Q: The target is a CesT family type III secretion system chaperone from Lacisediminimonas.

Target sequence: MSWIEQSIKQFGRSVGISSLAFDGDGALRLGTGSGGTIELHHQHELSPPALLIIVSELVGFNRAARLRAALRLADFRQQAVSPLHVALDGDQLVLATRMDERAFSHPALESVLDQLDRLHLHIAERG

Starting minibinder: DEYASLFDFLFRIFSDGDDNDLIALSLTFKNNGKDRQLIIEFLNDDDDDDDIEARLTLWDPDSDEPLTEDVTAKNREELADAIDRLIERFN

Structure prediction before any mutation:
Amino acid sequence: MSWIEQSIKQFGRSVGISSLAFDGDGALRLGTGSGGTIELHHQHELSPPALLIIVSELVGFNRAARLRAALRLADFRQQAVSPLHVALDGDQLVLATRMDERAFSHPALESVLDQLDRLHLHIAERG
Amino acid sequence: DEYASLFDFLFRIFSDGDDNDLIALSLTFKNNGKDRQLIIEFLNDDDDDDDIEARLTLWDPDSDEPLTEDVTAKNREELADAIDRLIERFN
Repeated sequence: MSWIEQSIKQFGRSVGISSLAFDGDGALRLGTGSGGTIELHHQHELSPPALLIIVSELVGFNRAARLRAALRLADFRQQAVSPLHVALDGDQLVLATRMDERAFSHPALESVLDQLDRLHLHIAERG
Repeated sequence: DEYASLFDFLFRIFSDGDDNDLIALSLTFKNNGKDRQLIIEFLNDDDDDDDIEARLTLWDPDSDEPLTEDVTAKNREELADAIDRLIERFN
């Protein structure tokens, strides 16, 4: 069992999921109670290999304003989270970042998820 | 090269399958040691047109003004090619 797979199992235990694992495409998805999602993608093809960590939230009628606020946070001159990727996909506001495979761990994953959650809250306050 | 791989993954994840409602995408990446931001706004309004219509905006730390270009691409690969050409214009 790889260090990555071990870290995912530890994360699963911390959130009450006993068999959390990547699927055959290297993806992992968790729904939240608010209609949001957490996604992980293990990107073996990158050089260096990395994990893409994604937190999405449902947004309402103010999605244009939230998108604008999110784009300001993703401005490379702000350096709020580096890198920060943003997407608006229907009614889902998506925030994502990349973590080098060698830096990945259960504590590092939780830190990033917490950071992305805080950015979503900040964006919601501005929208 | 790094931006190409990252773009392909992000575009695939957000635009893959029949449920493609992607409206906008912003990518932050390093190219030639510089931090850059690419914003892609999808301009399609559900016409009969099968093409991807997008507005590309590329920000660079050494420039006060971004490069902005409207493109029409037949598919994901043509869009990626247009992005590569835009990035090369900053280099």

A: Every structure and outcome here is a computed prediction, plausible but unconfirmed by experiment.

Q: What do the binder mutations E2->K and L25->I do in the first round?

A: They are predicted to be strongly deleterious, leaving no reliable binding mode. E2, in the binder's first helix, forms a salt bridge with target R98, which lysine would likely repel. L25, in the first strand, rests on target A87, where a branched isoleucine may fit differently. Either could be responsible, and the starting design remains the baseline.

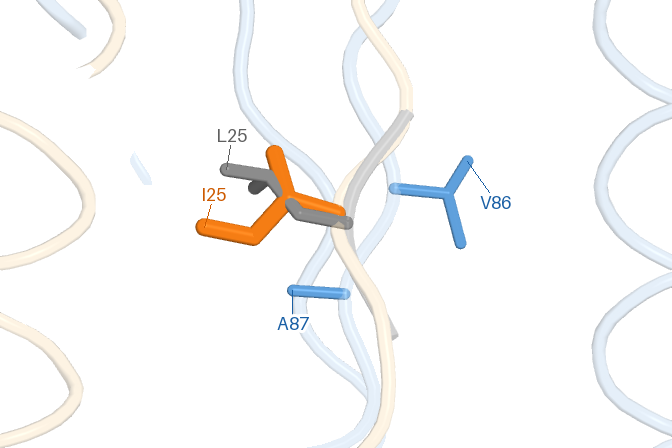
L25->I near target V86 and A87, with the old side chain gray, the new one orange and target residues blue. Throughout, dashed lines are the polar contacts of just the one model drawn; a bond that most other predictions lack is treated as absent in the text.

Q: How about F9->H with T28->F?

A: The predicted effect is very negative, and the binder's position becomes uncertain. Helical F9 lies against target Q43, while T28, in the first strand, hydrogen-bonds to the backbone of target A74 and L84. Phenylalanine cannot make those side-chain bonds and may crowd the site, though the more polar histidine could also contribute.

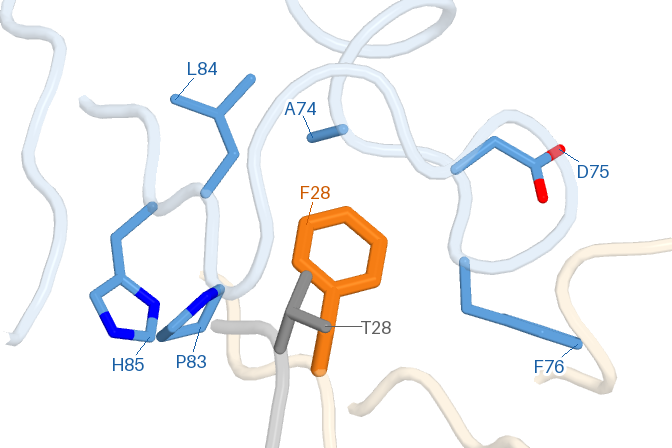
T28->F overlaid on the earlier pose, near target A74, L84 and H85.

Q: And F14->D with L25->I?

A: This pair underperforms badly in silico, with no dependable placement. F14 extends from the first helix onto target A87 and V94, a nonpolar patch where burying aspartate would probably be costly. L25->I again has a companion, so its own effect stays unknown.

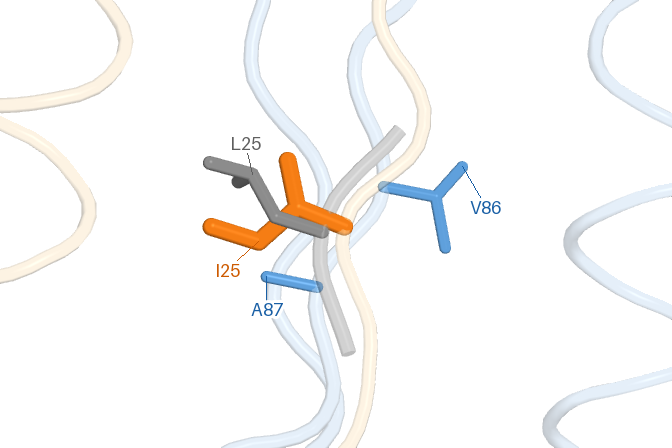
L25->I beside target V86 and A87.

Q: What follows from L10->V and R36->W?

A: They are predicted to diminish binding. L10, in the first helix, contacts target L52 and H85, whereas the shorter valine only grazes L52. In the second strand, R36 brushes target F76 and tryptophan finds no consistent partner. Lost nonpolar contact is a plausible cause, but the mutations cannot be separated.

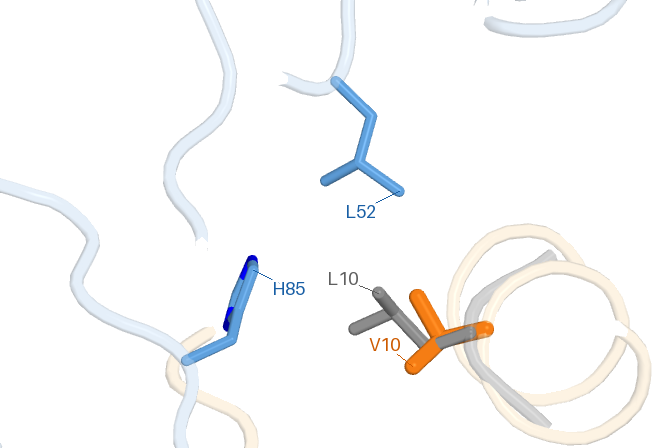
L10->V with target L52 and H85.

Q: What about A24->W alone?

A: It underperforms in silico. A24, in the first strand, touches target L67 and pairs its backbone with target L88. Tryptophan keeps both and also reaches target L71 and V86. The added contacts do not explain the decline, though such a large ring may strain the fit.

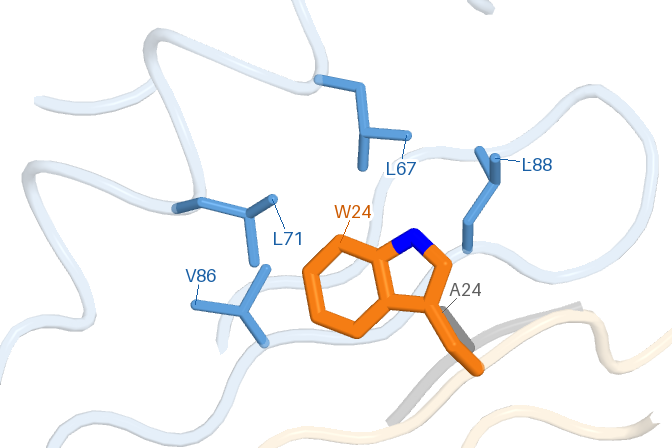
A24->W among target L67, L71, V86 and L88.

Q: How do T28->N and D35->Q fare?

A: They are predicted to be beneficial, and both enter the baseline. Like threonine, N28 hydrogen-bonds to the backbone of target A74 and L84, while its own backbone bonds to target H85. In the second strand, Q35 settles against target F76, which aspartate only skims. A longer, uncharged side chain may suit that ring, but neither mutation can be credited alone.

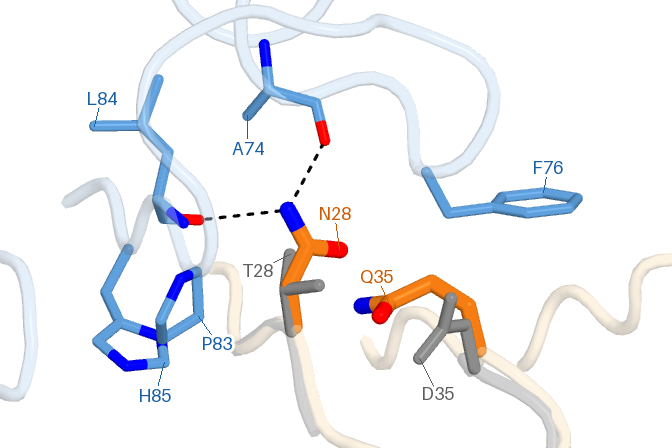
T28->N and D35->Q with target A74, F76, L84 and H85.

Q: What does L22->Y do?

A: It is predicted to diminish binding sharply, and the model cannot place the binder with confidence. L22, in the loop before the first strand, bonds to target D89 through its backbone. Tyrosine could do the same, so its bulk may instead disturb the neighboring strand pairing.

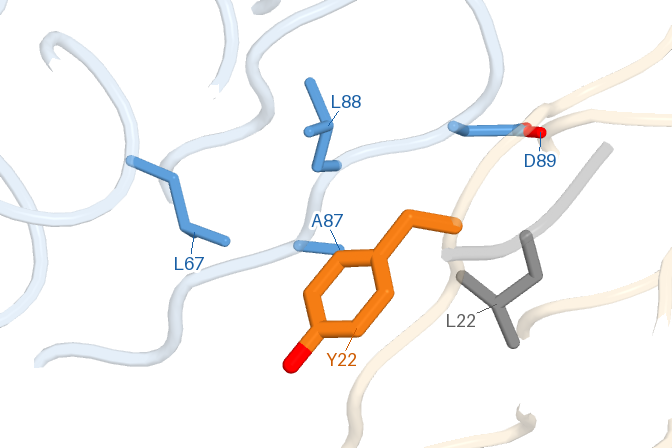
L22->Y overlaid on the earlier pose, near target L67, L88 and D89.

Q: And L6->E with Q35->L?

A: The predicted effect is strongly negative. In the first helix, E6 keeps leucine's contact with target H85, adding a hydrogen bond to it and a salt bridge with target R98. L35, however, scarcely reaches target F76. Binder N28 loses its bonds to target A74 and H85, and binder F9 leaves target H41. New contacts appear at target I54 and L71, suggesting a shifted interface whose gains do not repay its losses.

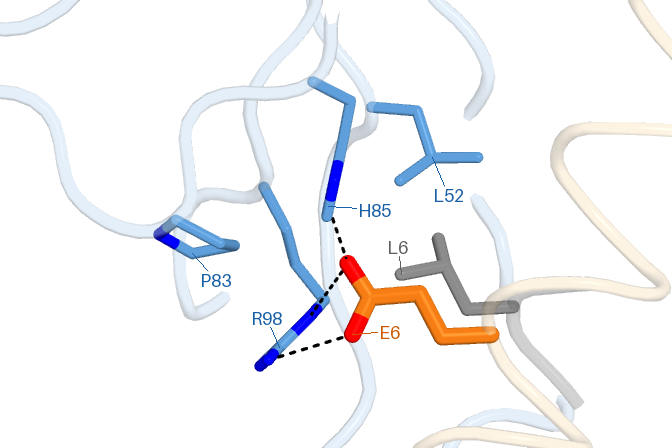
L6->E with target L52, P83, H85 and R98.

Q: How does D21->R do together with A24->T?

A: It underperforms by a wide margin in silico, with no trustworthy complex. Loop residue D21 nestles against target G90 and uses its backbone to bond with G90 and target D89. Arginine might unsettle that loop, while threonine at 24 would put a hydroxyl beside nonpolar target L67. The cause is unresolved.

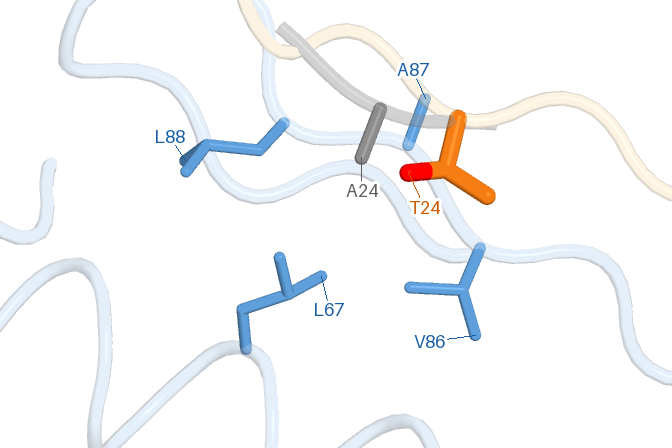
A24->T overlaid on the earlier pose, near target L67, V86 and L88.

Q: What happens with L10->R and W59->R?

A: These are predicted to be highly deleterious, and the binding mode becomes unclear. L10 sits against target L52 and H85, and W59, in the third strand, against target F76. The first arginine may bury a charge, and the second may be repelled by nearby target R77.

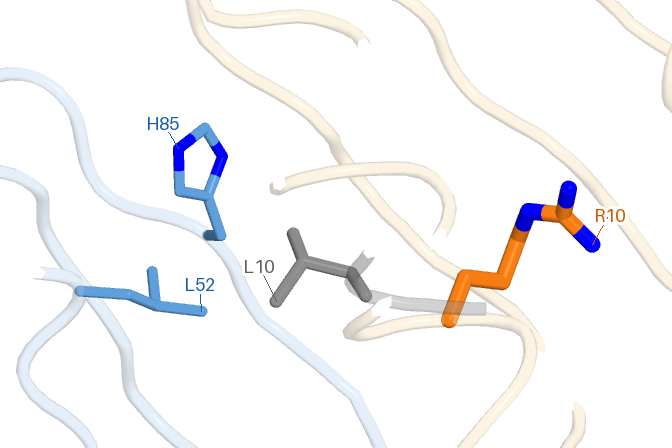
L10->R beside target L52 and H85.

Q: What about R36->I by itself?

A: The predicted effect is negative. Like tryptophan earlier, isoleucine gives up arginine's faint contact with target F76 and finds no lasting replacement. So small a loss explains little; this strand position may simply prefer a polar side chain.

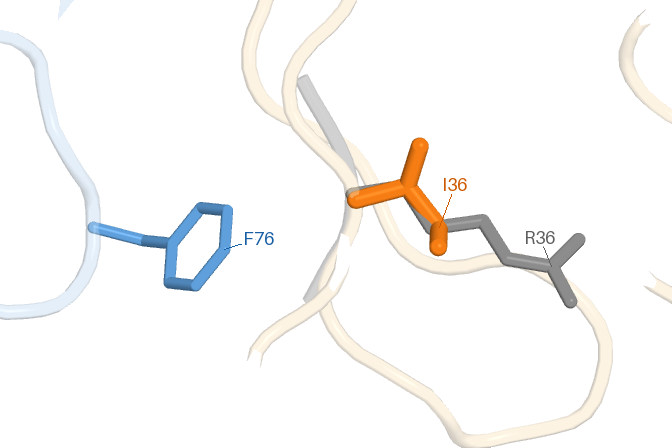
R36->I near target F76.

Q: And S26->W?

A: It is predicted to diminish binding greatly, leaving the binder without a credible position. S26, in the first strand, pairs its backbone with target V86. Tryptophan probably needs more room than is available while the strands stay together.

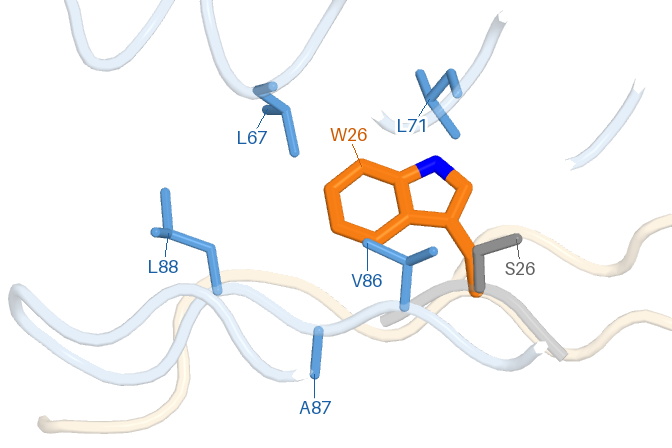
S26->W near target L67, L71 and V86.

Q: How do the loop mutations N20->Y and D60->Y turn out?

A: They underperform in silico. N20 has a marginal contact with target D89, and Y20 has no steady one. Y60 merely brushes target F76, as aspartate does, while binder W59 loses its hold on that ring. Neither tyrosine appears to add useful contact.

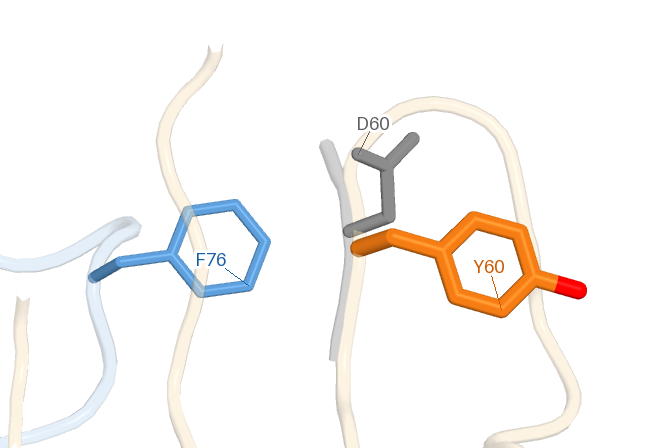
D60->Y near target F76.

Q: What comes of L22->M and Q37->L?

A: They are predicted to be markedly deleterious. M22 lacks leucine's backbone bond to target D89 and only skims that residue and target L88. In the second strand, L37 contacts target F76 just as glutamine does, but binder W59 slips off it. Together with the tyrosine result, this suggests position 22 is sensitive, although L37 may share the blame.

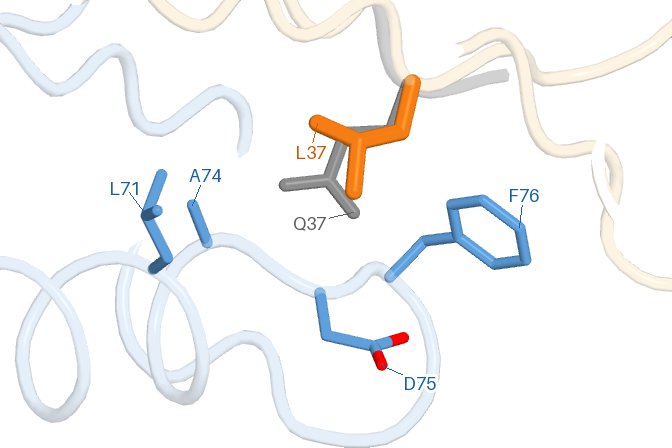
Q37->L with target L71, A74, D75 and F76.

Q: What about A24->V with Q37->R?

A: The predicted effect is heavily negative. V24 keeps alanine's contacts with target L67 and L88. R37 leaves target F76 for a salt bridge with target D75 and a hydrogen bond to the backbone of target L71. Binder W59 and P61 also lose F76, and binder N28 gains contact with target L84 but drops its bond to target A74. Disruption around F76 may outweigh the new bonds.

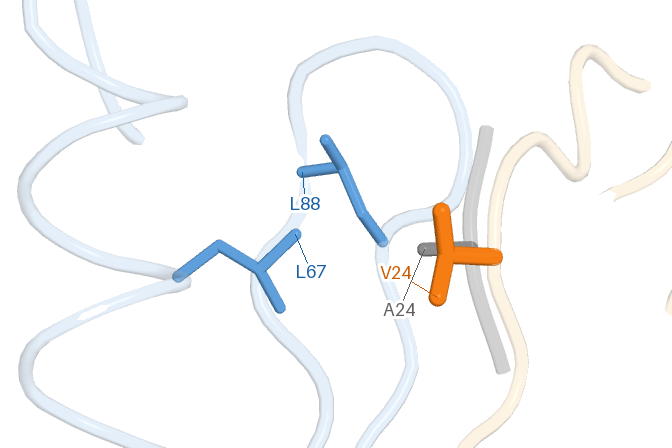
A24->V with target L67 and L88.

Q: How does W59->D fare?

A: It is predicted to boost binding and joins the baseline. Aspartate retains tryptophan's contact with target F76 and adds a salt bridge with target R77. Complementary charge is the likely reason, which also fits the poor showing of the pair containing arginine here.

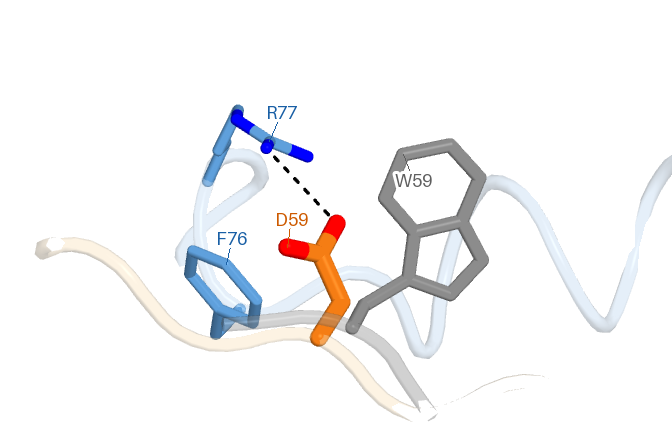
W59->D with target F76 and R77.

Q: And F9->I with A24->V?

A: This pair outperforms the baseline in silico, and both are kept. F9 touches target H41, Q43 and L52; I9 keeps Q43 and reaches target L46 instead of the others. V24 preserves alanine's contacts. Binder I13 gains target I54 and binder S26 rests against target V86, while binder L10 leaves target L52 and binder N28 loses its bond to target L84. The helix may seat better, but neither mutation is isolated. Valine's presence here suggests that R37 drove the earlier decline.

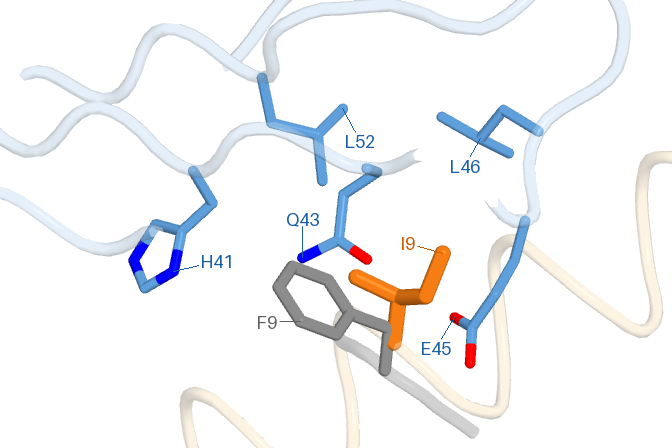
F9->I with target H41, Q43, L46 and L52.

Q: Which design is best overall?

A: That last baseline, carrying F9->I, A24->V, T28->N, D35->Q and W59->D. It far outperforms the starting design in silico, with a confidently modelled interface.

Final sequence: DEYASLFDILFRIFSDGDDNDLIVLSLNFKNNGKQRQLIIEFLNDDDDDDDIEARLTLDDPDSDEPLTEDVTAKNREELADAIDRLIERFN

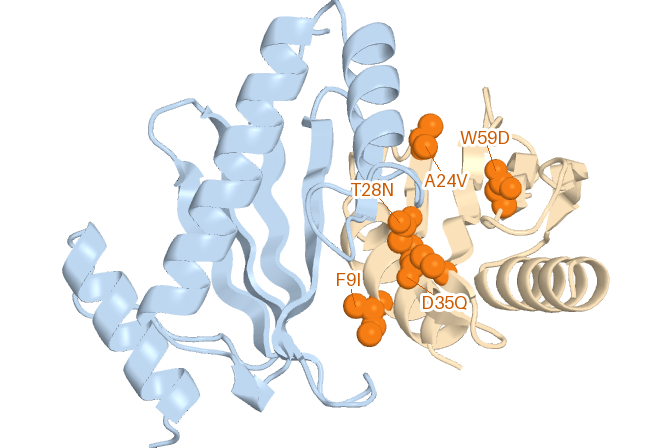
The final complex, with the target pale blue, the binder pale orange and side chains that differ from the start as orange spheres.

Q: What does this target want from a binder?

A: The predictions favor a binder strand, with its preceding loop, whose backbone bonds along target H85 to G90 through positions 21 to 28. Side chains there should stay modest: leucine at 22, isoleucine at 23, alanine or valine at 24, serine at 26, and a small hydrogen-bond donor such as asparagine at 28, facing target A74.

They also favor a nonpolar helix face, with binder L6, I9, L10, I13 and F14 covering target H41, Q43, L46, I54, H85, A87 and V94. Acidic residues at binder positions 2 and 59 complement target R98 and R77, while binder D59 and P61 stay against target F76.

The clearest things to avoid, because each is deleterious alone in the model, are large aromatics at binder positions 22, 24 and 26, and isoleucine at 36. Paired mutations argue more tentatively against charges on the nonpolar helix face, positive residues near the target's arginines, and new salt bridges that come at the expense of contact with target F76.